The binder covers a surface built from a strand, a hydrophobic patch and a rim of charged side chains. It pairs a strand of its own with the target's and lays a helix across the patch, while a second helix reaches a nearby loop. The target is a DUF6487 domain-containing protein from Methanomassiliicoccales.

Target sequence: MNCPNCGKEMEHGFVRAESFIGGVKWITEVSSKSLGLESIAKPNSLGFCFMEGDRCKECHKIVIQC

Starting binder: MRIEITILPTDDENKPVAKAVFDNGDEVIFELDLKNETGRVIEKKGNISIEVIKKVFIAFAAEMDAQAKEGLIKGNVLERIFKAAESFLKFLSQ

Structure prediction before any mutation:
């Protein structure tokens, strides 16, 4: 998709989170390991989260669909 | 639900600011305080549940991770951002 702020084409990727904020990653490639981690969030922190999104590096903007 | 997170420019590198915009028109702006390992909500429009706030913080963290990989922020600064964000999210969840 194109950035709503600057109009440039956005980088497609994924937000991956497992248990805490420091474990959150922006990834642009999906491996067999990351595909197997879409589970219900655990109550002790963030749990697991895997969300598709688009990112504009120039605008410091990330758009996710969840 | 679509969530759009933007890191806003700030004059104080110890107090990052981010804005989240939702497809229903709701918004939240929050500020972290890296020195005190906390944060505050600057502005909130709409009733935004804690479960949605959790996703906002996850998306924020993902953008910070990406900026660090691009060399825009140092690894030690990233760690401080994560500590403040984690602490603030825990506070908001109580």
């Amino acid at each position: 998709m194109n950035c709503p702020n600057c109009g440039k084409e956005m980088e497609h990727g994924f937000v991956r989170a497992e248990s805490f904020i420091g474990g959150v990653k922006w990834i642009t490639e999906v491996s067999s390991k990351s595909l197997g981690l879409e589970s219900i969030a655990k109550p002790n922190s963030l749990g697991f989260c895997f969300m598709e999104g688009d990112r504009c590096k120039e605008c410091h903007k990330i758009v996710i669909q969840c | 639900m679509r969530i759009e997170i933007t890191i806003l420019p700030t004059d104080d590198e110890n107090k990052p600011v981010a804005k989240a915009v939702f497809d229903n028109g709701d918004e939240v702006i929050f500020e972290l305080d890296l020195k005190n390992e906390t944060g505050r909500v600057i502005e909130k429009k709409g009733n935004i549940s804690i479960e949605v706030i959790k996703k906002v913080f996850i998306a924020f963290a993902a953008e910070m991770d990406a900026q660090a990989k691009e060399g825009l922020i140092k690894g030690n600064v990233l760690e401080r951002i994560f500590k403040a964000a984690e602490s603030f999210l825990k506070f908001l969840s109580q």

Nothing here is measured: the structures are models, and every verdict on binding is a prediction from their scored interfaces. Each step changes the current lead, the best binder so far.

## Step 1

What happens with K to N at position 55, F to L at position 57 and Q to M at position 67, all in the binder's first helix?

Result: Predicted affinity increases, giving a new lead. N55 keeps the contact with target C66 and adds target M51. Where F57 only grazed target I21, L57 rests against target F20, which binder I58 and A61 now also touch. M67 takes over the contact with target H60. Better burial of F20 may help, though no change is tested alone.

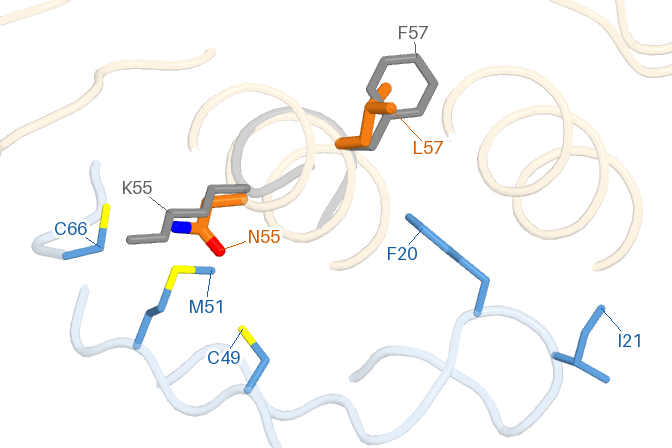
K to N at position 55 and F to L at position 57 near target F20, M51 and C66, with old side chains gray, new ones orange and target residues blue. Here and below, any dashes link polar atoms that lie close in one sampled model; the discussion ignores those that don't recur across predictions.

## Step 2

How do I to L at position 58 and D to E at position 65 fare in the same helix?

Result: This variant is expected to be a stronger binder, and both changes carry forward. L58 still meets target F20 and C49 but loses M51. Like D65, E65 touches target V24 and K25 and hydrogen-bonds to the W26 backbone. The contacts do not explain the gain.

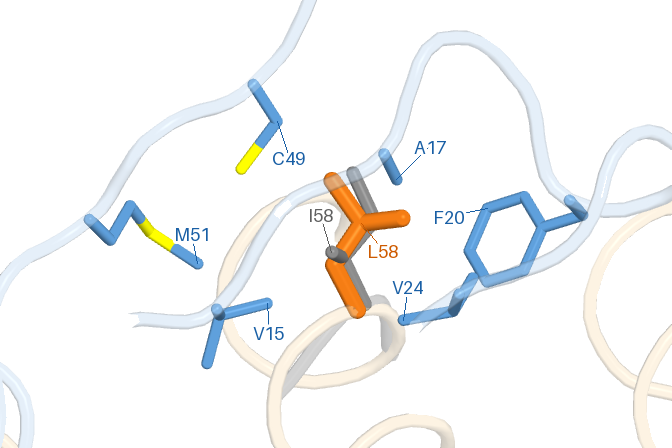
I to L at position 58, beside target F20, C49 and M51.

## Step 3

What about M to F at position 67, L to Y at position 72 and F to I at position 82?

Result: The variant is far inferior by the score and is dropped. It has no reliable docked model, so explanations are tentative. Two rings arrive near target H60, which binder M67 touched and loop residue L72 only brushed. The second helix also loses the ring that covered target F20, G23 and V24.

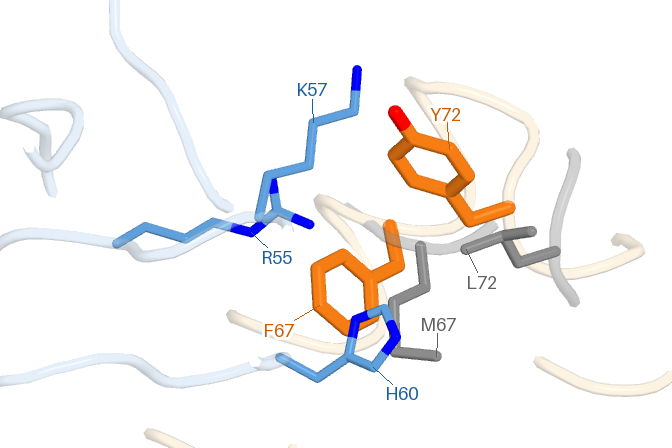
M to F at position 67 and L to Y at position 72 near target H60, overlaid on the lead's pose.

## Step 4

What follows from K to Y at position 54, N to L at position 55 and A to L at position 62?

Result: Predicted affinity decreases sharply, and the lead stands. Y54 lies closer against target F20, L55 keeps target M51 and C66, and L62 adds target V24 and K25 to V15 and W26. However, binder A59, A61 and E63 lose their packing against target I64, V24 and R55, respectively. The added bulk may shift the helix out of its seat.

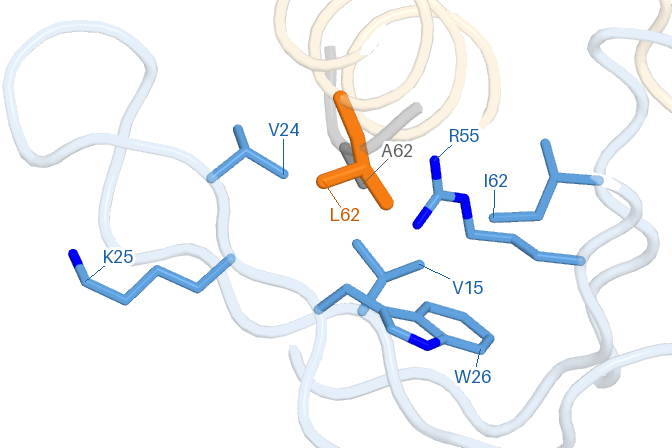
A to L at position 62, among target V15, V24, K25 and W26.

## Step 5

How does the binder respond to N to D at position 55, L to K at position 57 and A to V at position 85?

Result: The set is predicted to be strongly deleterious and is discarded. Its placement is uncertain. In the lead, N55 touches target M51 and C66, while L57 and A85 flank target F20. Charges beside these nonpolar groups could be costly to shield from water.

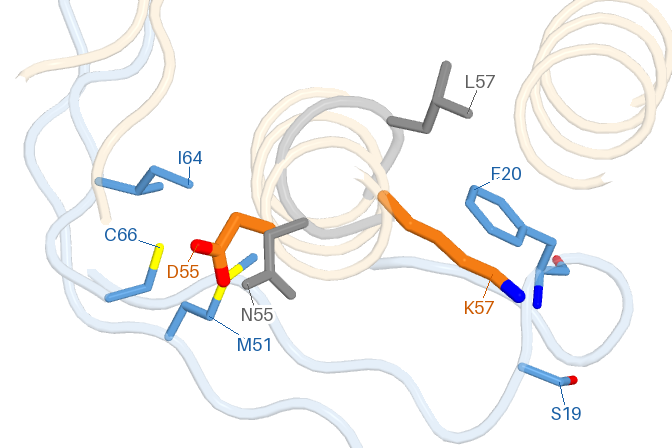
N to D at position 55 and L to K at position 57 near target F20, M51 and C66, overlaid on the lead's pose.

## Step 6

In the binder's strand, what comes of I to E at position 3 and E to D at position 4?

Result: A much weaker binder is expected, with no dependable pose, so the lead stays. I3 both pairs with the backbone of target I64 and packs against that residue, a job poorly suited to a charged side chain. D4 keeps the charge that E4 used in a salt bridge with target K61.

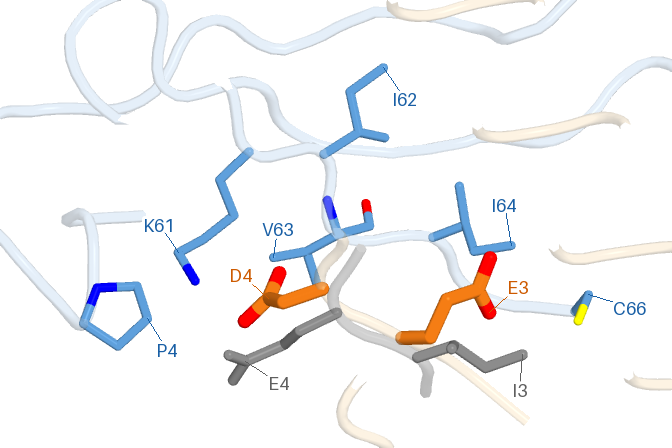
I to E at position 3 and E to D at position 4 near target K61 and I64, overlaid on the lead's pose.

## Step 7

What about R to I at position 2, M to Q at position 67 and L to I at position 89?

Result: Predicted affinity falls steeply, and none is kept. The model cannot settle on a complex. In the lead, R2 lies against target V63, M67 meets target H60 and L89 skims target F20. Q67 is the starting residue, and the cause is unclear.

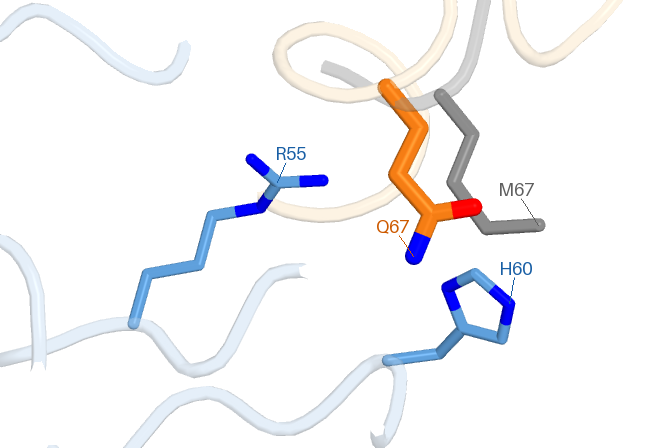
M to Q at position 67 near target R55 and H60, overlaid on the lead's pose.

## Step 8

What happens with E to D at position 4, I to V at position 5 and F to Y at position 82?

Result: The variant is superior by the score and becomes the lead. Y82 keeps the ring's contacts with target F20, G23 and V24, and adds a hydrogen bond to the V24 backbone, a plausible source of the gain. V5 gives up target I64 but stays paired with target I62. Binder L58 gains target V24 and M51. D4 retains the salt bridge to target K61, which suggests that E3 was the larger problem in step 6.

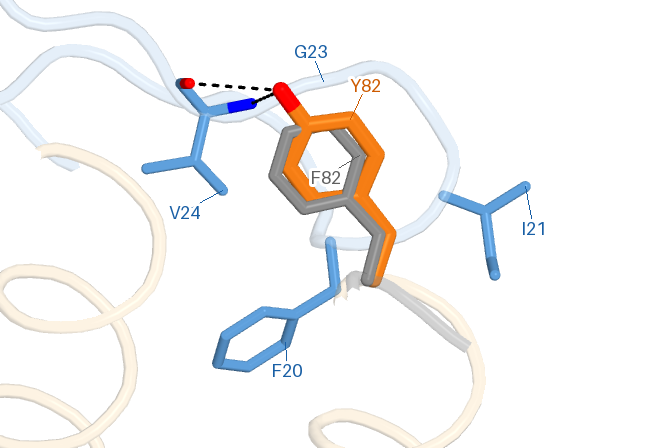
F to Y at position 82, beside target F20, G23 and V24.

## Step 9

How do L to M at position 58 and E to W at position 63 fare?

Result: Binding is predicted to be far weaker, and the lead holds. No trustworthy pose emerges. L58 sat among target F20, V24, C49 and M51, while E63 formed a salt bridge with target R55. Tryptophan removes that charge pairing and may crowd target H60 and I62.

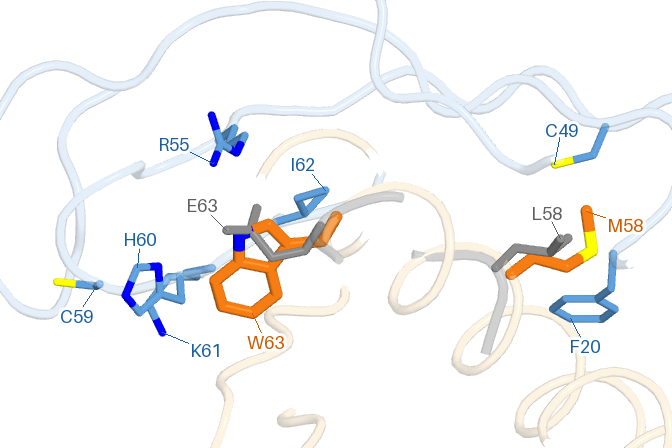
L to M at position 58 and E to W at position 63 near target F20, C49 and R55, overlaid on the lead's pose.

## Step 10

What follows from A to I at position 59, E to M at position 65 and Y to F at position 82?

Result: Predicted affinity decreases, so the changes are set aside. I59 adds target M51 and I62 to its contact with I64. But M65 lacks E65's hydrogen bond to the target W26 backbone, and F82 loses the bond to target V24, holding only F20. Extra hydrophobic contact apparently fails to offset these losses.

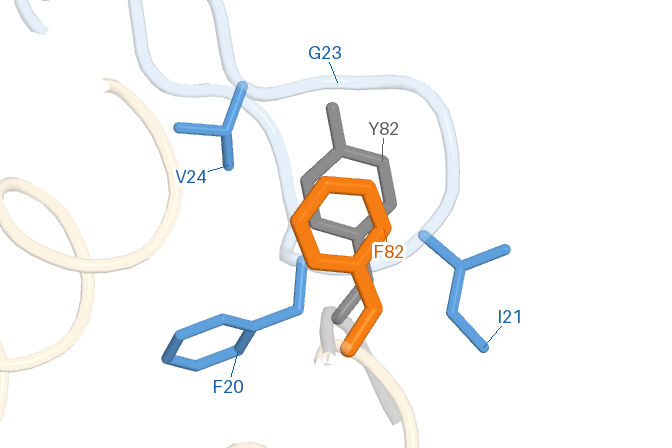
Y to F at position 82, beside target F20, G23 and V24.

## Step 11

What comes of R to I at position 2, E to K at position 70 and E to I at position 86?

Result: This combination is predicted to be highly deleterious and is left behind. Its pose is unresolved. R2 had touched target M1 and V63, and E86 target F20 and I21. The clearest suspect is K70, which replaces a salt bridge to target R55 with a like charge, close to target K57 as well.

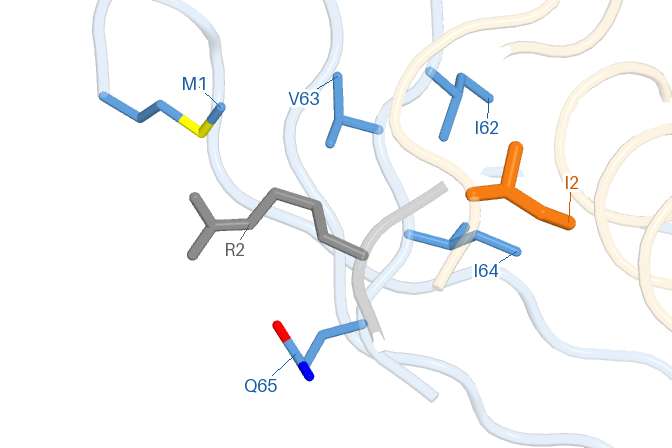
R to I at position 2 near target M1 and V63, overlaid on the lead's pose.

## Step 12

What about D to E at position 4, N to S at position 55 and E to Q at position 63?

Result: The variant is expected to be a weaker binder, and the lead remains. E4 preserves the salt bridge to target K61, while S55 keeps target M51 but loses C66. Q63 hydrogen-bonds to target R55 and the K61 backbone, yet cannot form a salt bridge. Since its shape resembles glutamate's, the charge may be what matters.

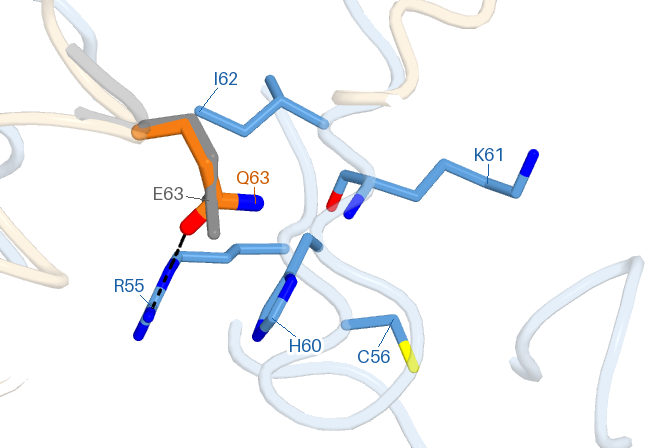
E to Q at position 63, beside target R55, H60 and K61.

## Step 13

How does the first helix take A to G at position 62, E to M at position 63 and E to M at position 65?

Result: It is far inferior by the score, with no convincing pose, and is not pursued. Glycine removes the methyl group that met target V15 and W26, and tends to loosen helices. Neither methionine can replace the polar links to target R55 and the W26 backbone.

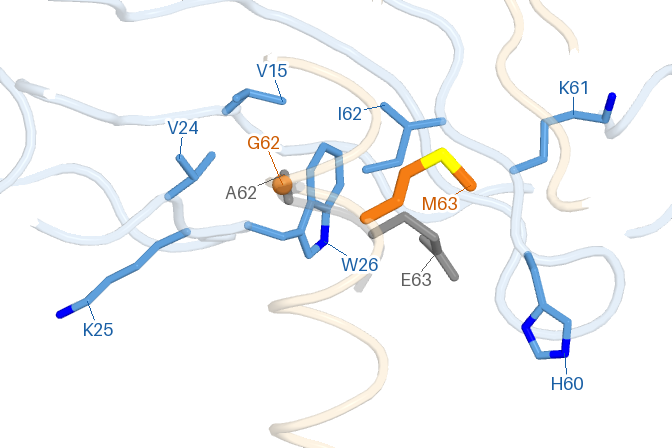
A to G at position 62 and E to M at position 63 near target V15, W26 and H60, overlaid on the lead's pose.

## Step 14

What happens with R to Y at position 2, A to I at position 62 and E to M at position 65?

Result: Predicted affinity drops heavily, leaving the lead in place. The docking is uncertain. Y2 replaces the arginine beside target M1 and V63, and M65 cannot make E65's hydrogen bond. Branched I62 may be too large for alanine's place against target V15 and W26, echoing leucine in step 4.

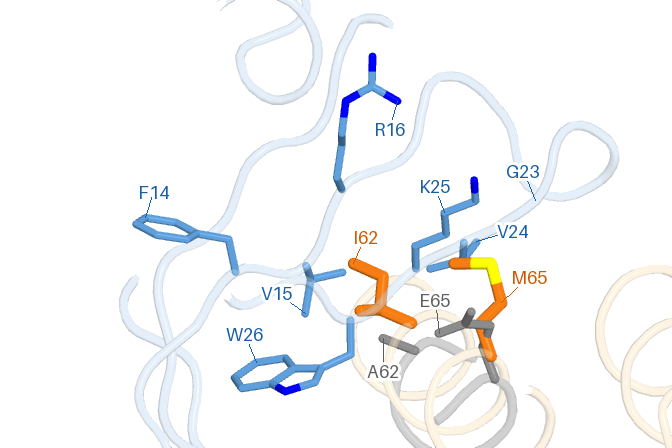
A to I at position 62 and E to M at position 65 near target V15, K25 and W26, overlaid on the lead's pose.

## Step 15

What follows from E to M at position 63 and M to S at position 67?

Result: Much weaker binding is expected, and neither change survives. The model offers no firm placement. Both original residues touched target H60, which short serine may not reach, and M63 again removes the salt bridge to target R55.

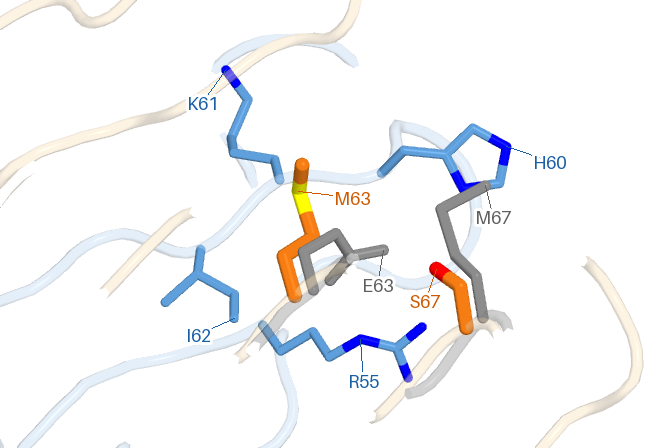
E to M at position 63 and M to S at position 67 near target R55 and H60, overlaid on the lead's pose.

## Step 16

How do V to L at position 5, A to Y at position 59 and E to Q at position 70 fare?

Result: They are predicted to be very deleterious together, so the lead is retained. No reliable complex is found. L5 could still pair with the target I62 backbone, but Y59 puts a ring where a methyl met target I64, and Q70 gives up a salt bridge to target R55.

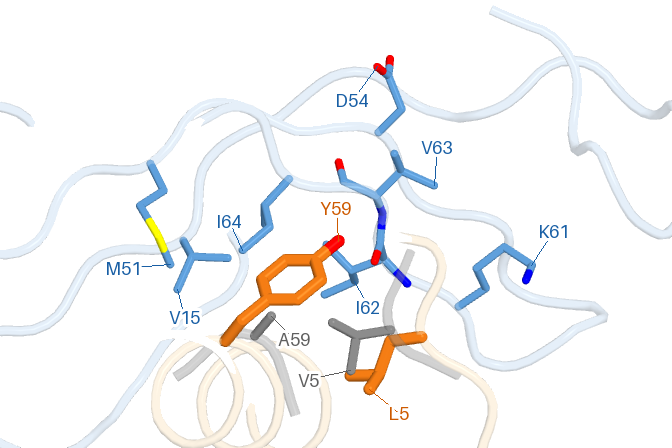
V to L at position 5 and A to Y at position 59 near target I62 and I64, overlaid on the lead's pose.

## Step 17

What comes of I to V at position 7 and A to S at position 59?

Result: The pair is greatly inferior by the score and is dropped. Its pose is in doubt. I7 pairs with target H60 through its backbone, which valine could also do, and S59 puts a hydroxyl beside nonpolar target I64. The contacts hardly explain so large a loss.

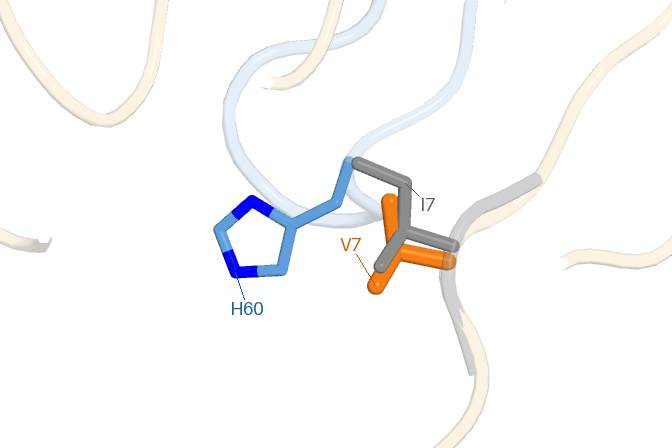
I to V at position 7 near target H60, overlaid on the lead's pose.

## Step 18

What about A to E at position 59, E to D at position 65 and M to F at position 67?

Result: Predicted affinity decreases markedly, and the lead is unchanged. Without a dependable pose, the likeliest culprit is the charge E59 brings beside target I64. D65 restores the starting residue near target K25, and F67 places a rigid ring by target H60.

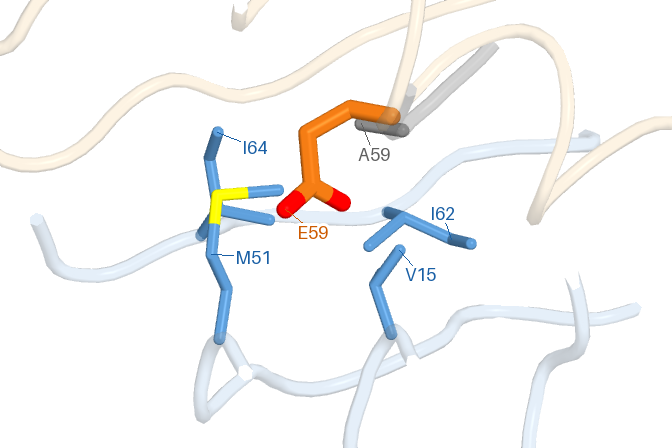
A to E at position 59 near target M51, I62 and I64, overlaid on the lead's pose.

## What this target wants

The best design is the lead from step 8, combining the changes of steps 1, 2 and 8. It is predicted to bind far more strongly than the start, with a confidently modeled interface.

Final binder: MRIDVTILPTDDENKPVAKAVFDNGDEVIFELDLKNETGRVIEKKGNISIEVIKNVLLAFAAEMEAMAKEGLIKGNVLERIYKAAESFLKFLSQ

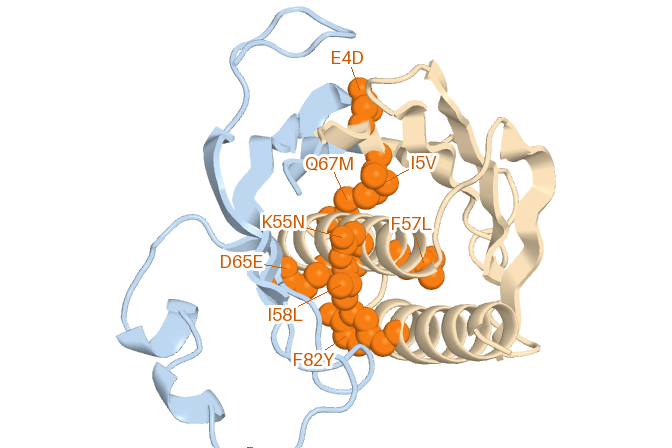
The final complex, with the target pale blue, the binder pale orange and side chains that differ from the start as orange spheres.

Because changes came in groups, single-position preferences are inferences. The predictions favor a binder strand paired along target H60 to C66, with hydrophobic I3 against target I64 and an acid at position 4 facing target K61. They favor leucines at binder positions 57 and 58 around target F20, neutral N55 beside target M51 and C66, and M67 against target H60. Alanine suits binder positions 59 and 62, where the helix runs close to the target.

Around that core, the predictions favor binder E63 and E70 paired with target R55, and E65 and Y82 hydrogen-bonded to the target backbone at W26 and V24. They disfavor charges on the hydrophobic patch, bulk at the two alanines, and trading those polar links for extra hydrophobic contact.